The target is the archaeal DNA-directed RNA polymerase subunit Rpo5.

Target sequence: MAKQKSVIKEHILLPEHVKLTDKEKEAVLKHYGIAQRQLPKIFKNDAAIAELDAKPGDIIKIIRNSPTAGQTIFYRGVTDV

Starting antibody Fv, with heavy (HC) and light (LC) chains each numbered sequentially: VH: QVQLQESGPGLVAPSQSLSITCTVSGFSLTDYVVNWVRQPPGKGLEWLGMILVDGETHYNSALKSRLSISKDNSKSQVFLKMNSLHTDDTARYYCARNDFMFMAYWGQGTTLTVSS VL: DIVLTQSPASLSASVGETVTITCRASGNIDGYLAWYQQKQGKSPQLLVYYANQLADGVPSRFSGSGSGTQYSLKINSLQPDDFGSYYCQHNNLQLSTFGGGTKLEIK

In silico complex, binder last:
């Protein structure tokens, strides 16, 4: 019982995944000077984005909160391969 | 052909300010992020900060109070200013352009010596 | 802020050997890690980005690996030209940091 709660607690530390709108995608790519194809990939069926109905070419914003590093933001390009 | 070249004063007294210019060619500063990195003699690389395509700046937390990065897109120049110099600021200073969110193109660097 | 710890700080190896350099992050960095080579008197050169992608022109005897907080650079069949210093670097689009470096000396 206590160990299951600890395991669930550890999974709660997993980062938040947000699908960007088309406007946000354009802004992020422009702001950082990158092309969508230059982003590291995430499969459209990844469990972390399963509820987001993501399609190839979408960008996922990943928000990681850490006791030592604070909030960090990552981006991944959605792919079906 | 992508090129970056740093130019600076070479020798500066303590407590004064540093101003270094990075002149770029082969790309537009409206399309690419530029970083500043320094390396004290015989030591490792230290990231100082970056300027994003829209002019937003981010700085090394330990040095933020003394650093200012700006650019002139039309002149293809990025500027590093550092106030209140110490002898510990003696280093080779580099500018570097991102590709794939990492520094793929580097200048040759320019040496700054802070000495009485 | 993320802190990167490289090990070893220095090593010596013979031509033809395989060496591995490690980089540990103070928190999960999701593979947002690069490796740089710096030869004496020269500017750093990007070797690996996104933990395991070789930069253009980098020989395939270099490889990067790792995930989460632990990352490695492996150099197979060490060549005389591989002498120099190696740095890992993390970038989260707001802040960047370098590891302390590893000096590789060829016997």
């Amino acid at each position: 019982m206590a160990k299951q709660k600890s395991v669930i607690k550890e999974h709660i530390l997993l980062p938040e995944h947000v699908k960007l709108t088309d406007k946000e995608k354009e802004a992020v790519l422009k702001h950082y000077g990158i092309a969508q194809r230059q982003l590291p990939k995430i499969f459209k069926n990844d469990a972390a984005i399963a509820e987001l109905d993501a399609k190839p070419g979408d960008i996922i914003k990943i928000i990681r909160n850490s006791p030592t590093a604070g909030q960090t933001i990552f981006y991944r390009g959605v792919t079906d391969v | 052909q992508v090129q970056l070249q740093e130019s600076g004063p070479g020798l500066v007294a303590p407590s004064q300010s540093l101003s270094i210019t990075c002149t770029v060619s082969g790309f537009s500063l409206t399309d690419y992020v530029v970083n500043w990195v320094r390396q004290p003699p015989g030591k490792g690389l230290e990231w100082l900060g970056m300027i994003l395509v829209d002019g937003e700046t981010h700085y090394n937390s330990a040095l933020k109070s003394r650093l200012s990065i700006s650019k002139d897109n039309s002149k293809s120049q990025v500027f590093l200013k550092m106030n209140s110099l110490h002898t510990d600021d003696t280093a080779r200073y580099y500018c570097a352009r991102n590709d794939f969110m990492f520094m793929a193109y580097w200048g040759q660097g320019t040496t700054l010596t802070v000495s009485s | 802020d993320i802190v990167l710890t490289q090990s070893p700080a220095s090593l010596s190896a013979s031509v033809g050997e395989t060496v591995t350099i490690t980089c540990r992050a103070s928190g999960n960095i999701d593979g947002y890690l690069a490796w740089y080579q710096q030869k004496q008197g020269k500017s750093p050169q990007l070797l690996v980005y996104y933990a395991n992608q070789l930069a253009d022109g980098v020989p395939s005897r270099f490889s990067g690996s790792g995930s989460g907080t632990q990352y490695s650079l492996k150099i197979n069949s060490l060549q005389p030209d591989d002498f120099g210093s190696y740095y890992c670097q993390h970038n989260n689009l707001q802040l960047s940091t370098f590891g302390g470096g590893t000096k590789l000396e060829i016997k």

All structures and outcomes here are computed predictions, and none has been tested by experiment.

## Mutant 1

Q: The starting design is the current lead and has no reliable pose, so its contacts are unknown. Is HC F100L with LC Y32F likely to harm binding?

A: Yes, it is predicted to be harmful. The swaps remove an aromatic ring and a hydroxyl, but the pose stays uncertain and offers no explanation.

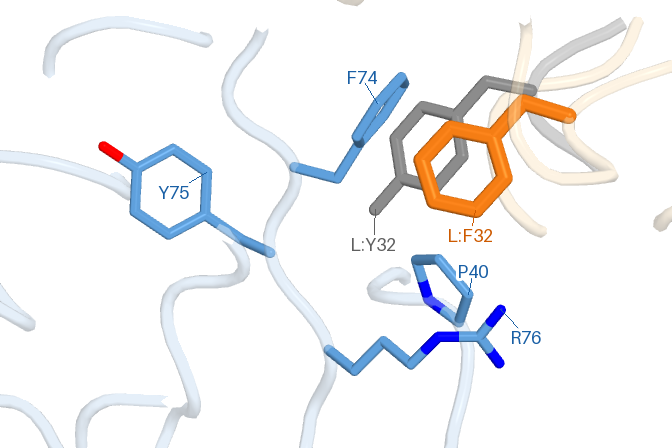
LC Y32F near target P40, F74, Y75 and R76, with the old side chain gray, the new orange and the target's residues blue. Throughout, dashed lines are the polar contacts of just the one model drawn; some don't hold up in repeat predictions, and the text doesn't count them.

## Mutant 2

Q: In which direction do HC D54G and HC M101N shift affinity?

A: Downward, by prediction. Glycine loosens CDR-H2 and asparagine makes CDR-H3 more polar, but without a dependable pose neither can be blamed.

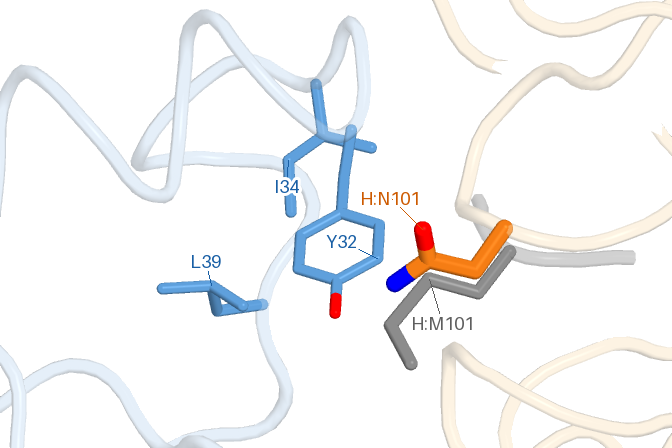
HC M101N near target Y32, I34 and L39.

## Mutant 3

Q: Would HC F100D with LC Y32F be a step backward?

A: Yes, modelled binding worsens, again with no settled pose. Both HC F100 replacements come with LC Y32F, so their effects cannot be separated.

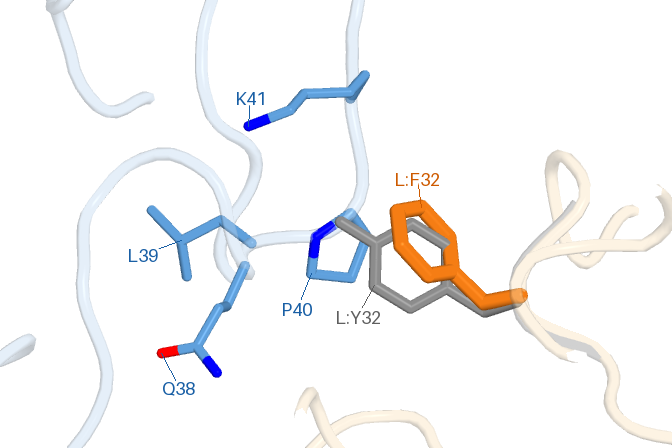
LC Y32F near target Q38 to K41, with the old binder overlaid on the new pose.

## Mutant 4

Q: Carrying HC L52I, HC D54Q and LC L93D, how would the binder fare against the current lead?

A: It is expected to fare worse. Trading leucine for a charge is the sharpest chemical change, but no trustworthy contacts identify a cause.

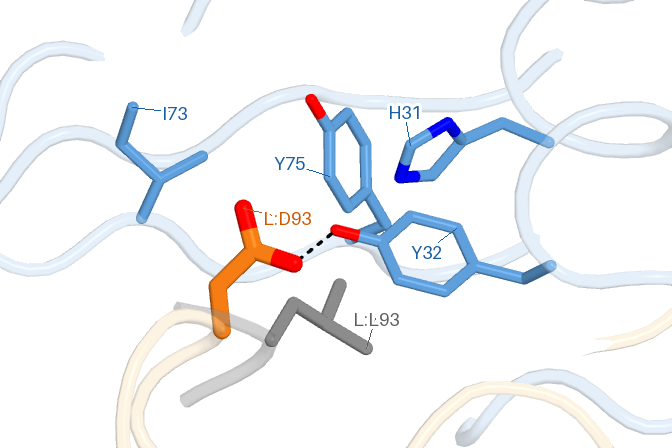
LC L93D near target H31, Y32, I73 and Y75.

## Mutant 5

Q: HC D99N and LC D30I remove two negative charges. Is that likely to hurt binding?

A: No, the prediction is neutral, and the swaps are not kept. A pose does emerge: LC I30 rests on target I62 and F74, and its backbone hydrogen-bonds to target R76. HC N99 grazes target Q38. These contacts bring no clear gain.

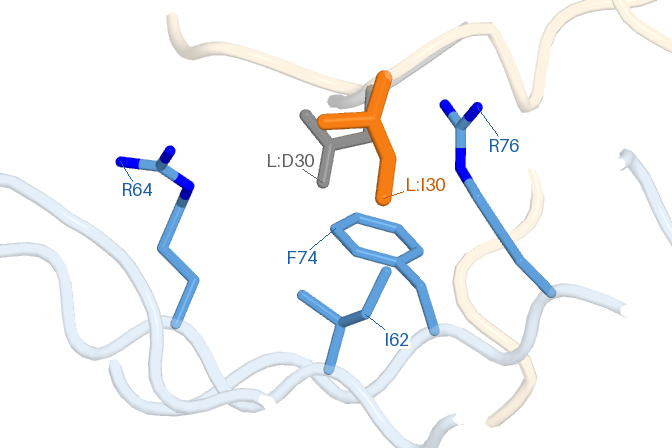
LC D30I near target I62, R64, F74 and R76.

## Mutant 6

Q: Which way does affinity move with HC V53Q and LC N92L?

A: Predicted affinity drops. One site becomes polar and the other nonpolar, and no reliable pose shows which matters.

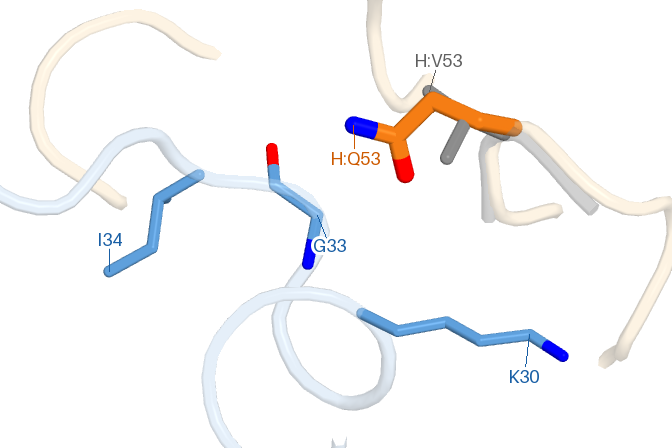
HC V53Q near target K30, G33 and I34, with the old binder overlaid on the new pose.

## Mutant 7

Q: Would HC V53L with LC D30T set the binder back?

A: Yes, computed binding weakens. The placement is too uncertain to implicate either the added bulk or the lost charge.

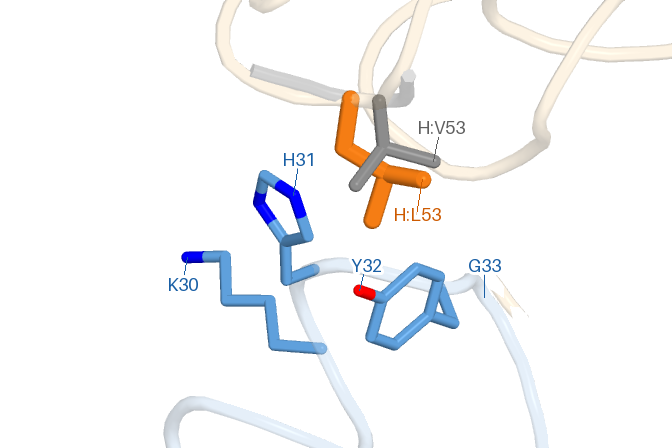
HC V53L near target K30 to G33.

## Mutant 8

Q: With HC V53T alone, how would the binder compare with the current lead, still the starting design?

A: It is predicted to do better and becomes the current lead. HC T53 hydrogen-bonds to the backbone of target K30 and H31, near a helix end. Threonine probably suits this spot because it adds a hydroxyl while keeping valine's compact shape.

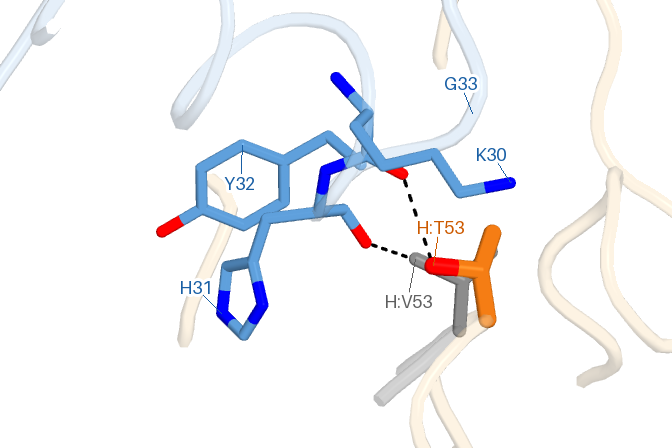
HC V53T near target K30 to G33.

## Mutant 9

Q: HC L52 lies against target H31 and Y32. LC Y50 contacts target Q38, L39 and P40 and hydrogen-bonds to the Q38 backbone. Are HC L52M and LC Y50F likely to be harmful?

A: No, they are predicted to be neutral and are not kept. Methionine preserves leucine's contacts. LC F50 retains only target P40, and LC H90 loses target F74, suggesting that the tyrosine's hydrogen bond is dispensable.

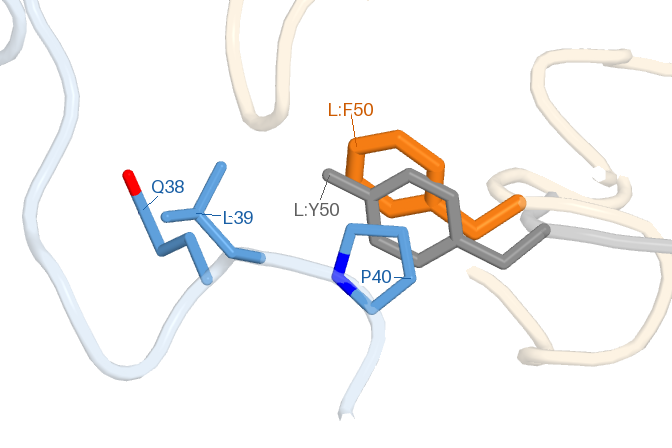
LC Y50F near target Q38, L39 and P40.

## Mutant 10

Q: LC N92 only brushes target T72 and I73. In which direction does LC N92E shift affinity?

A: Downward in the prediction, and the pose becomes unreliable. This lone swap shows that a lightly touching residue can matter. A longer, charged side chain may fit poorly beside this target strand.

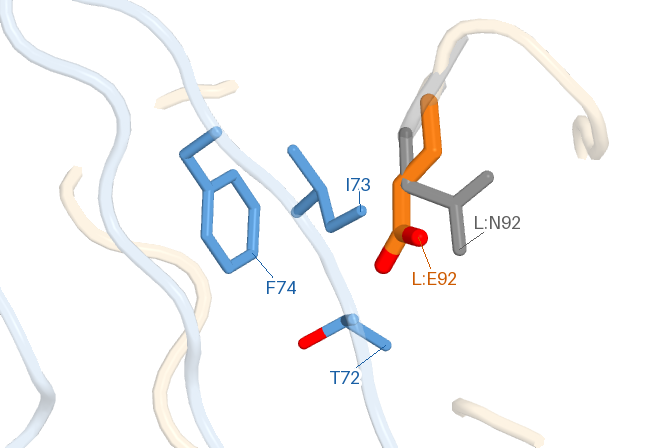
LC N92E overlaid on the earlier pose, near target T72, I73 and F74.

## Mutant 11

Q: Next to that lightly touching asparagine, LC L93 nestles against target Y32 and Y75. Would LC N92R with LC L93Y be a step backward?

A: Yes, predicted binding is far worse, with no dependable pose. Both side chains grow and may crowd CDR-L3 against the target.

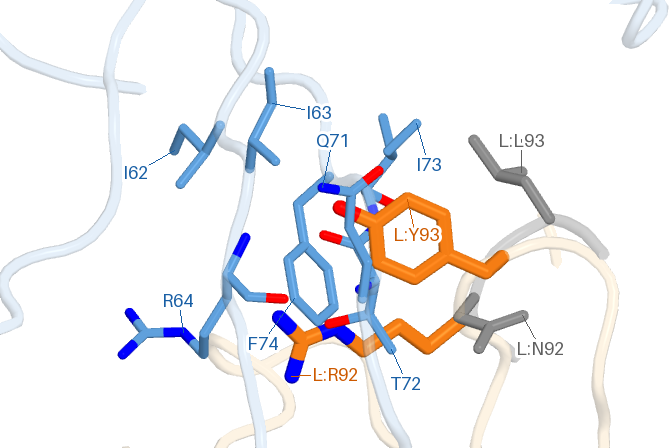
LC N92R and L93Y overlaid on the earlier pose, near target I62 to R64 and Q71 to F74.

## Mutant 12

Q: HC L52 contacts target H31 and Y32, and LC N28 leans on target R64. How would HC L52K with LC N28D fare against the current lead?

A: Far worse, by prediction, and the pose is no longer credible. An acid near arginine seems tolerable, so lysine's charge against two rings is the likelier cause, though it is not tested alone.

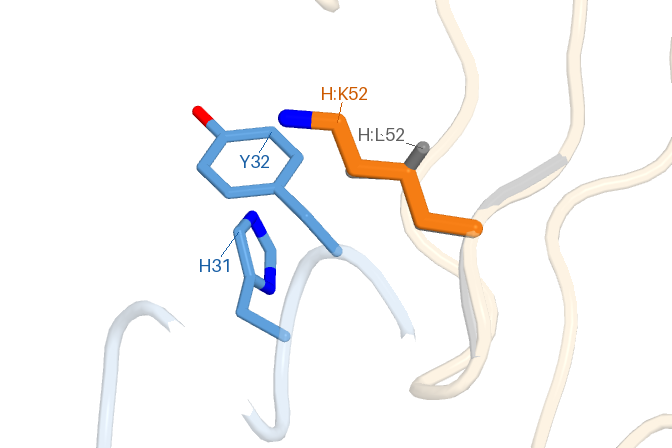
HC L52K overlaid on the earlier pose, near target H31 and Y32.

## Mutant 13

Q: HC L52 and T53 hold the target helix at K30 to Y32. LC Y32 sits on target P40 and F74 and hydrogen-bonds to the target Y75 backbone. Are HC L52M, HC T53D and LC Y32D likely to harm binding?

A: Yes, the predicted harm is large, and no pose is secure. HC L52M is tolerated in mutant 9, so suspicion falls on the aspartates, each replacing a hydrogen-bond donor with a charge.

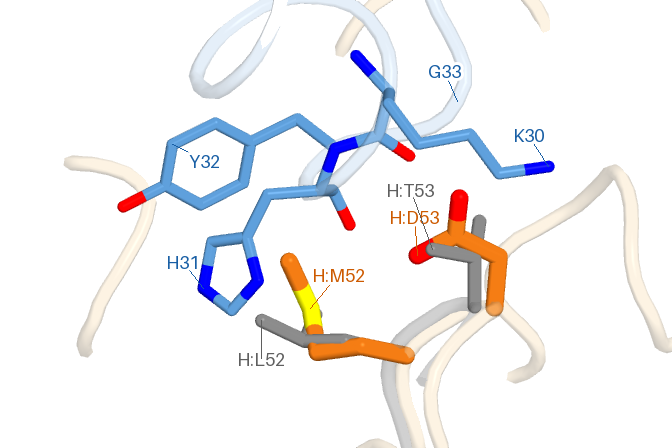
HC L52M and T53D overlaid on the earlier pose, near target K30 to G33.

## Mutant 14

Q: HC D99 hydrogen-bonds to target Q38, and LC N28 touches target R64. Which way do HC D99M and LC N28W move affinity?

A: Neither way; computed affinity is about the same, and the current lead stays. Tryptophan still meets target R64, while methionine finds no steady partner. HC E56 gains a hydrogen bond to target H31, but LC Y50 loses target L39 and LC H90 loses target F74. The changes may cancel.

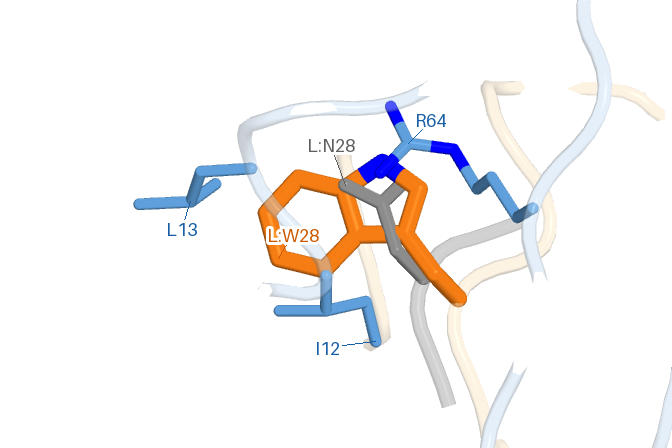
LC N28W near target I12, L13 and R64.

## Mutant 15

Q: LC D30 forms a salt bridge with target R64, touches target F74 and hydrogen-bonds through its backbone to target R76. LC G31 and L95 have no steady contacts. Would LC D30E, G31D and L95R be a step backward?

A: No, they are a predicted step forward, and all three join the current lead. LC E30 keeps the old contacts and adds packing against target I62 and R64. Both LC E30 and D31 form salt bridges with target R76. LC R95 has no steady partner, and LC H90 loses target F74. Charge pairing plausibly drives the gain, though no swap is isolated.

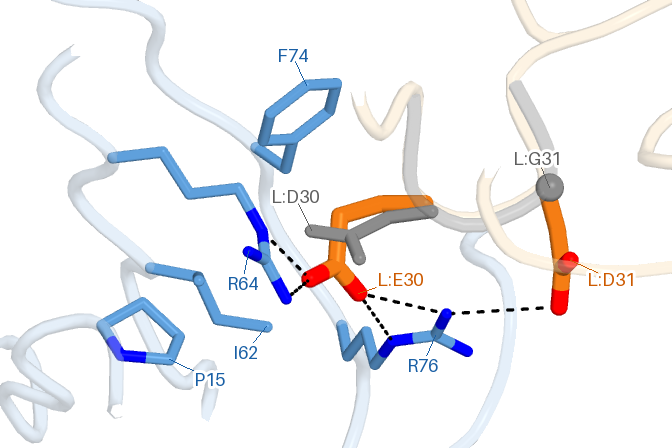
LC D30E and G31D near target P15, I62, R64, F74 and R76.

## Mutant 16

Q: HC Y32 skims target G33, and HC D99 hydrogen-bonds to target Q38. How would HC Y32N with HC D99G fare against the current lead?

A: It is expected to do better, and both swaps are kept. Neither new residue steadily touches the target, so contacts do not explain the gain.

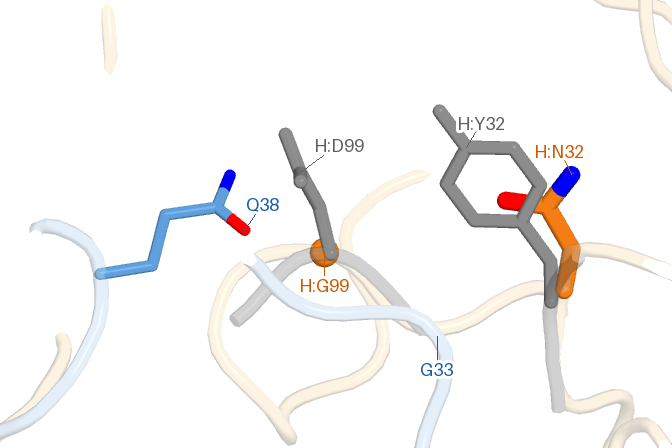
HC D99G and Y32N near target G33 and Q38.

## Mutant 17

Q: LC Y32 engages target P40, F74 and the Y75 backbone, while LC L93 meets target Y32 and Y75. Are LC Y32K and L93I likely to be harmful?

A: Yes, modelled binding is far worse, and the pose becomes uncertain. Lysine probably cannot replace the ring's packing, though isoleucine's different branching may contribute.

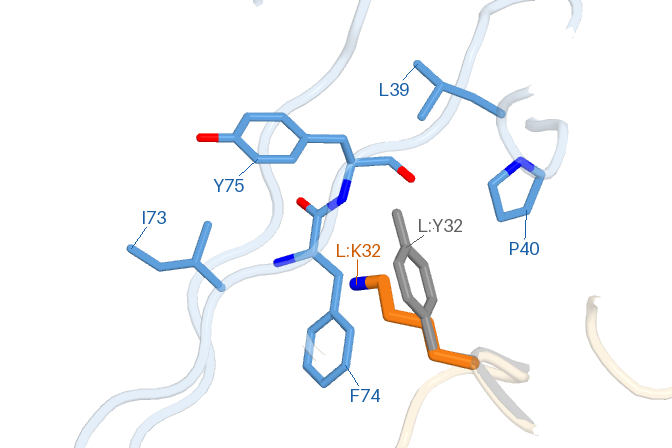
LC Y32K overlaid on the earlier pose, near target P40, F74 and Y75.

## Mutant 18

Q: LC I29 grazes target F74. LC Y50 contacts target L39 and P40 and hydrogen-bonds to the target Q38 backbone. In which direction do LC I29T and Y50D shift affinity?

A: Upward; predicted affinity rises, and both are kept. LC T29 still grazes target F74, and LC D50 touches only target P40. HC M101 leaves target Y32 for L39 and P40, and LC N92 settles against target F74. The smaller residue at LC 50 may allow this repacking, but neither swap is tested alone.

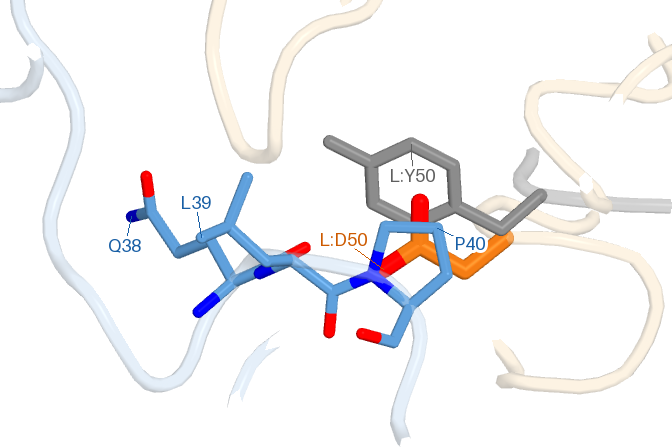
LC Y50D near target Q38, L39 and P40.

## The resulting design

Mutant 18 is the best overall, predicted to bind far better than the start and with a confidently modelled interface. It carries HC Y32N, V53T and D99G, plus LC I29T, D30E, G31D, Y50D and L95R.

Final sequence: VH: QVQLQESGPGLVAPSQSLSITCTVSGFSLTDNVVNWVRQPPGKGLEWLGMILTDGETHYNSALKSRLSISKDNSKSQVFLKMNSLHTDDTARYYCARNGFMFMAYWGQGTTLTVSS VL: DIVLTQSPASLSASVGETVTITCRASGNTEDYLAWYQQKQGKSPQLLVYDANQLADGVPSRFSGSGSGTQYSLKINSLQPDDFGSYYCQHNNLQRSTFGGGTKLEIK

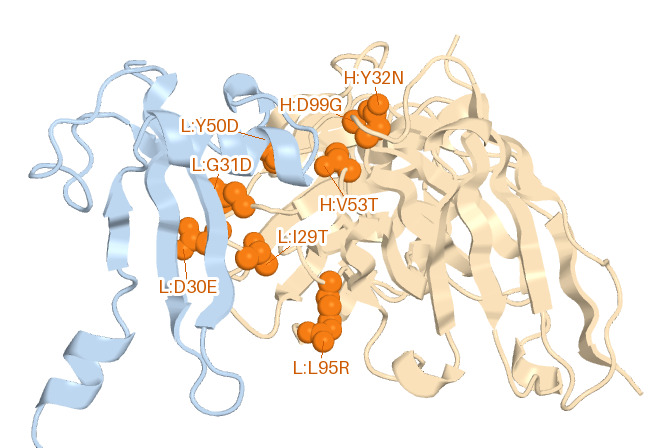
The final complex, with the target pale blue, the binder pale orange and side chains that differ from the start as orange spheres.

## What Rpo5 wants from a binder

At the target helix spanning K30 to Y32, the predictions favor a small hydroxyl side chain at HC 53, the only gain traced to a single swap, beside leucine or methionine at HC 52. They favor acids at LC 30 and 31, facing target R64 and R76. Between these sites, tyrosine at LC 32, leucine at LC 93 and methionine at HC 101 cover the largely nonpolar surface of target Y32, L39, P40, F74 and Y75, while HC F100 rests on target Q38. The hydrogen bonds from HC 99 and LC 50 to target Q38 appear expendable.

The predictions argue for keeping asparagine at LC 92 and against charges at HC 52, HC 53 and LC 32. Every mutant replacing LC Y32 or L93 also fares worse. Apart from LC N92E, these cautions rest on combined swaps, so the blame on any one position is an inference.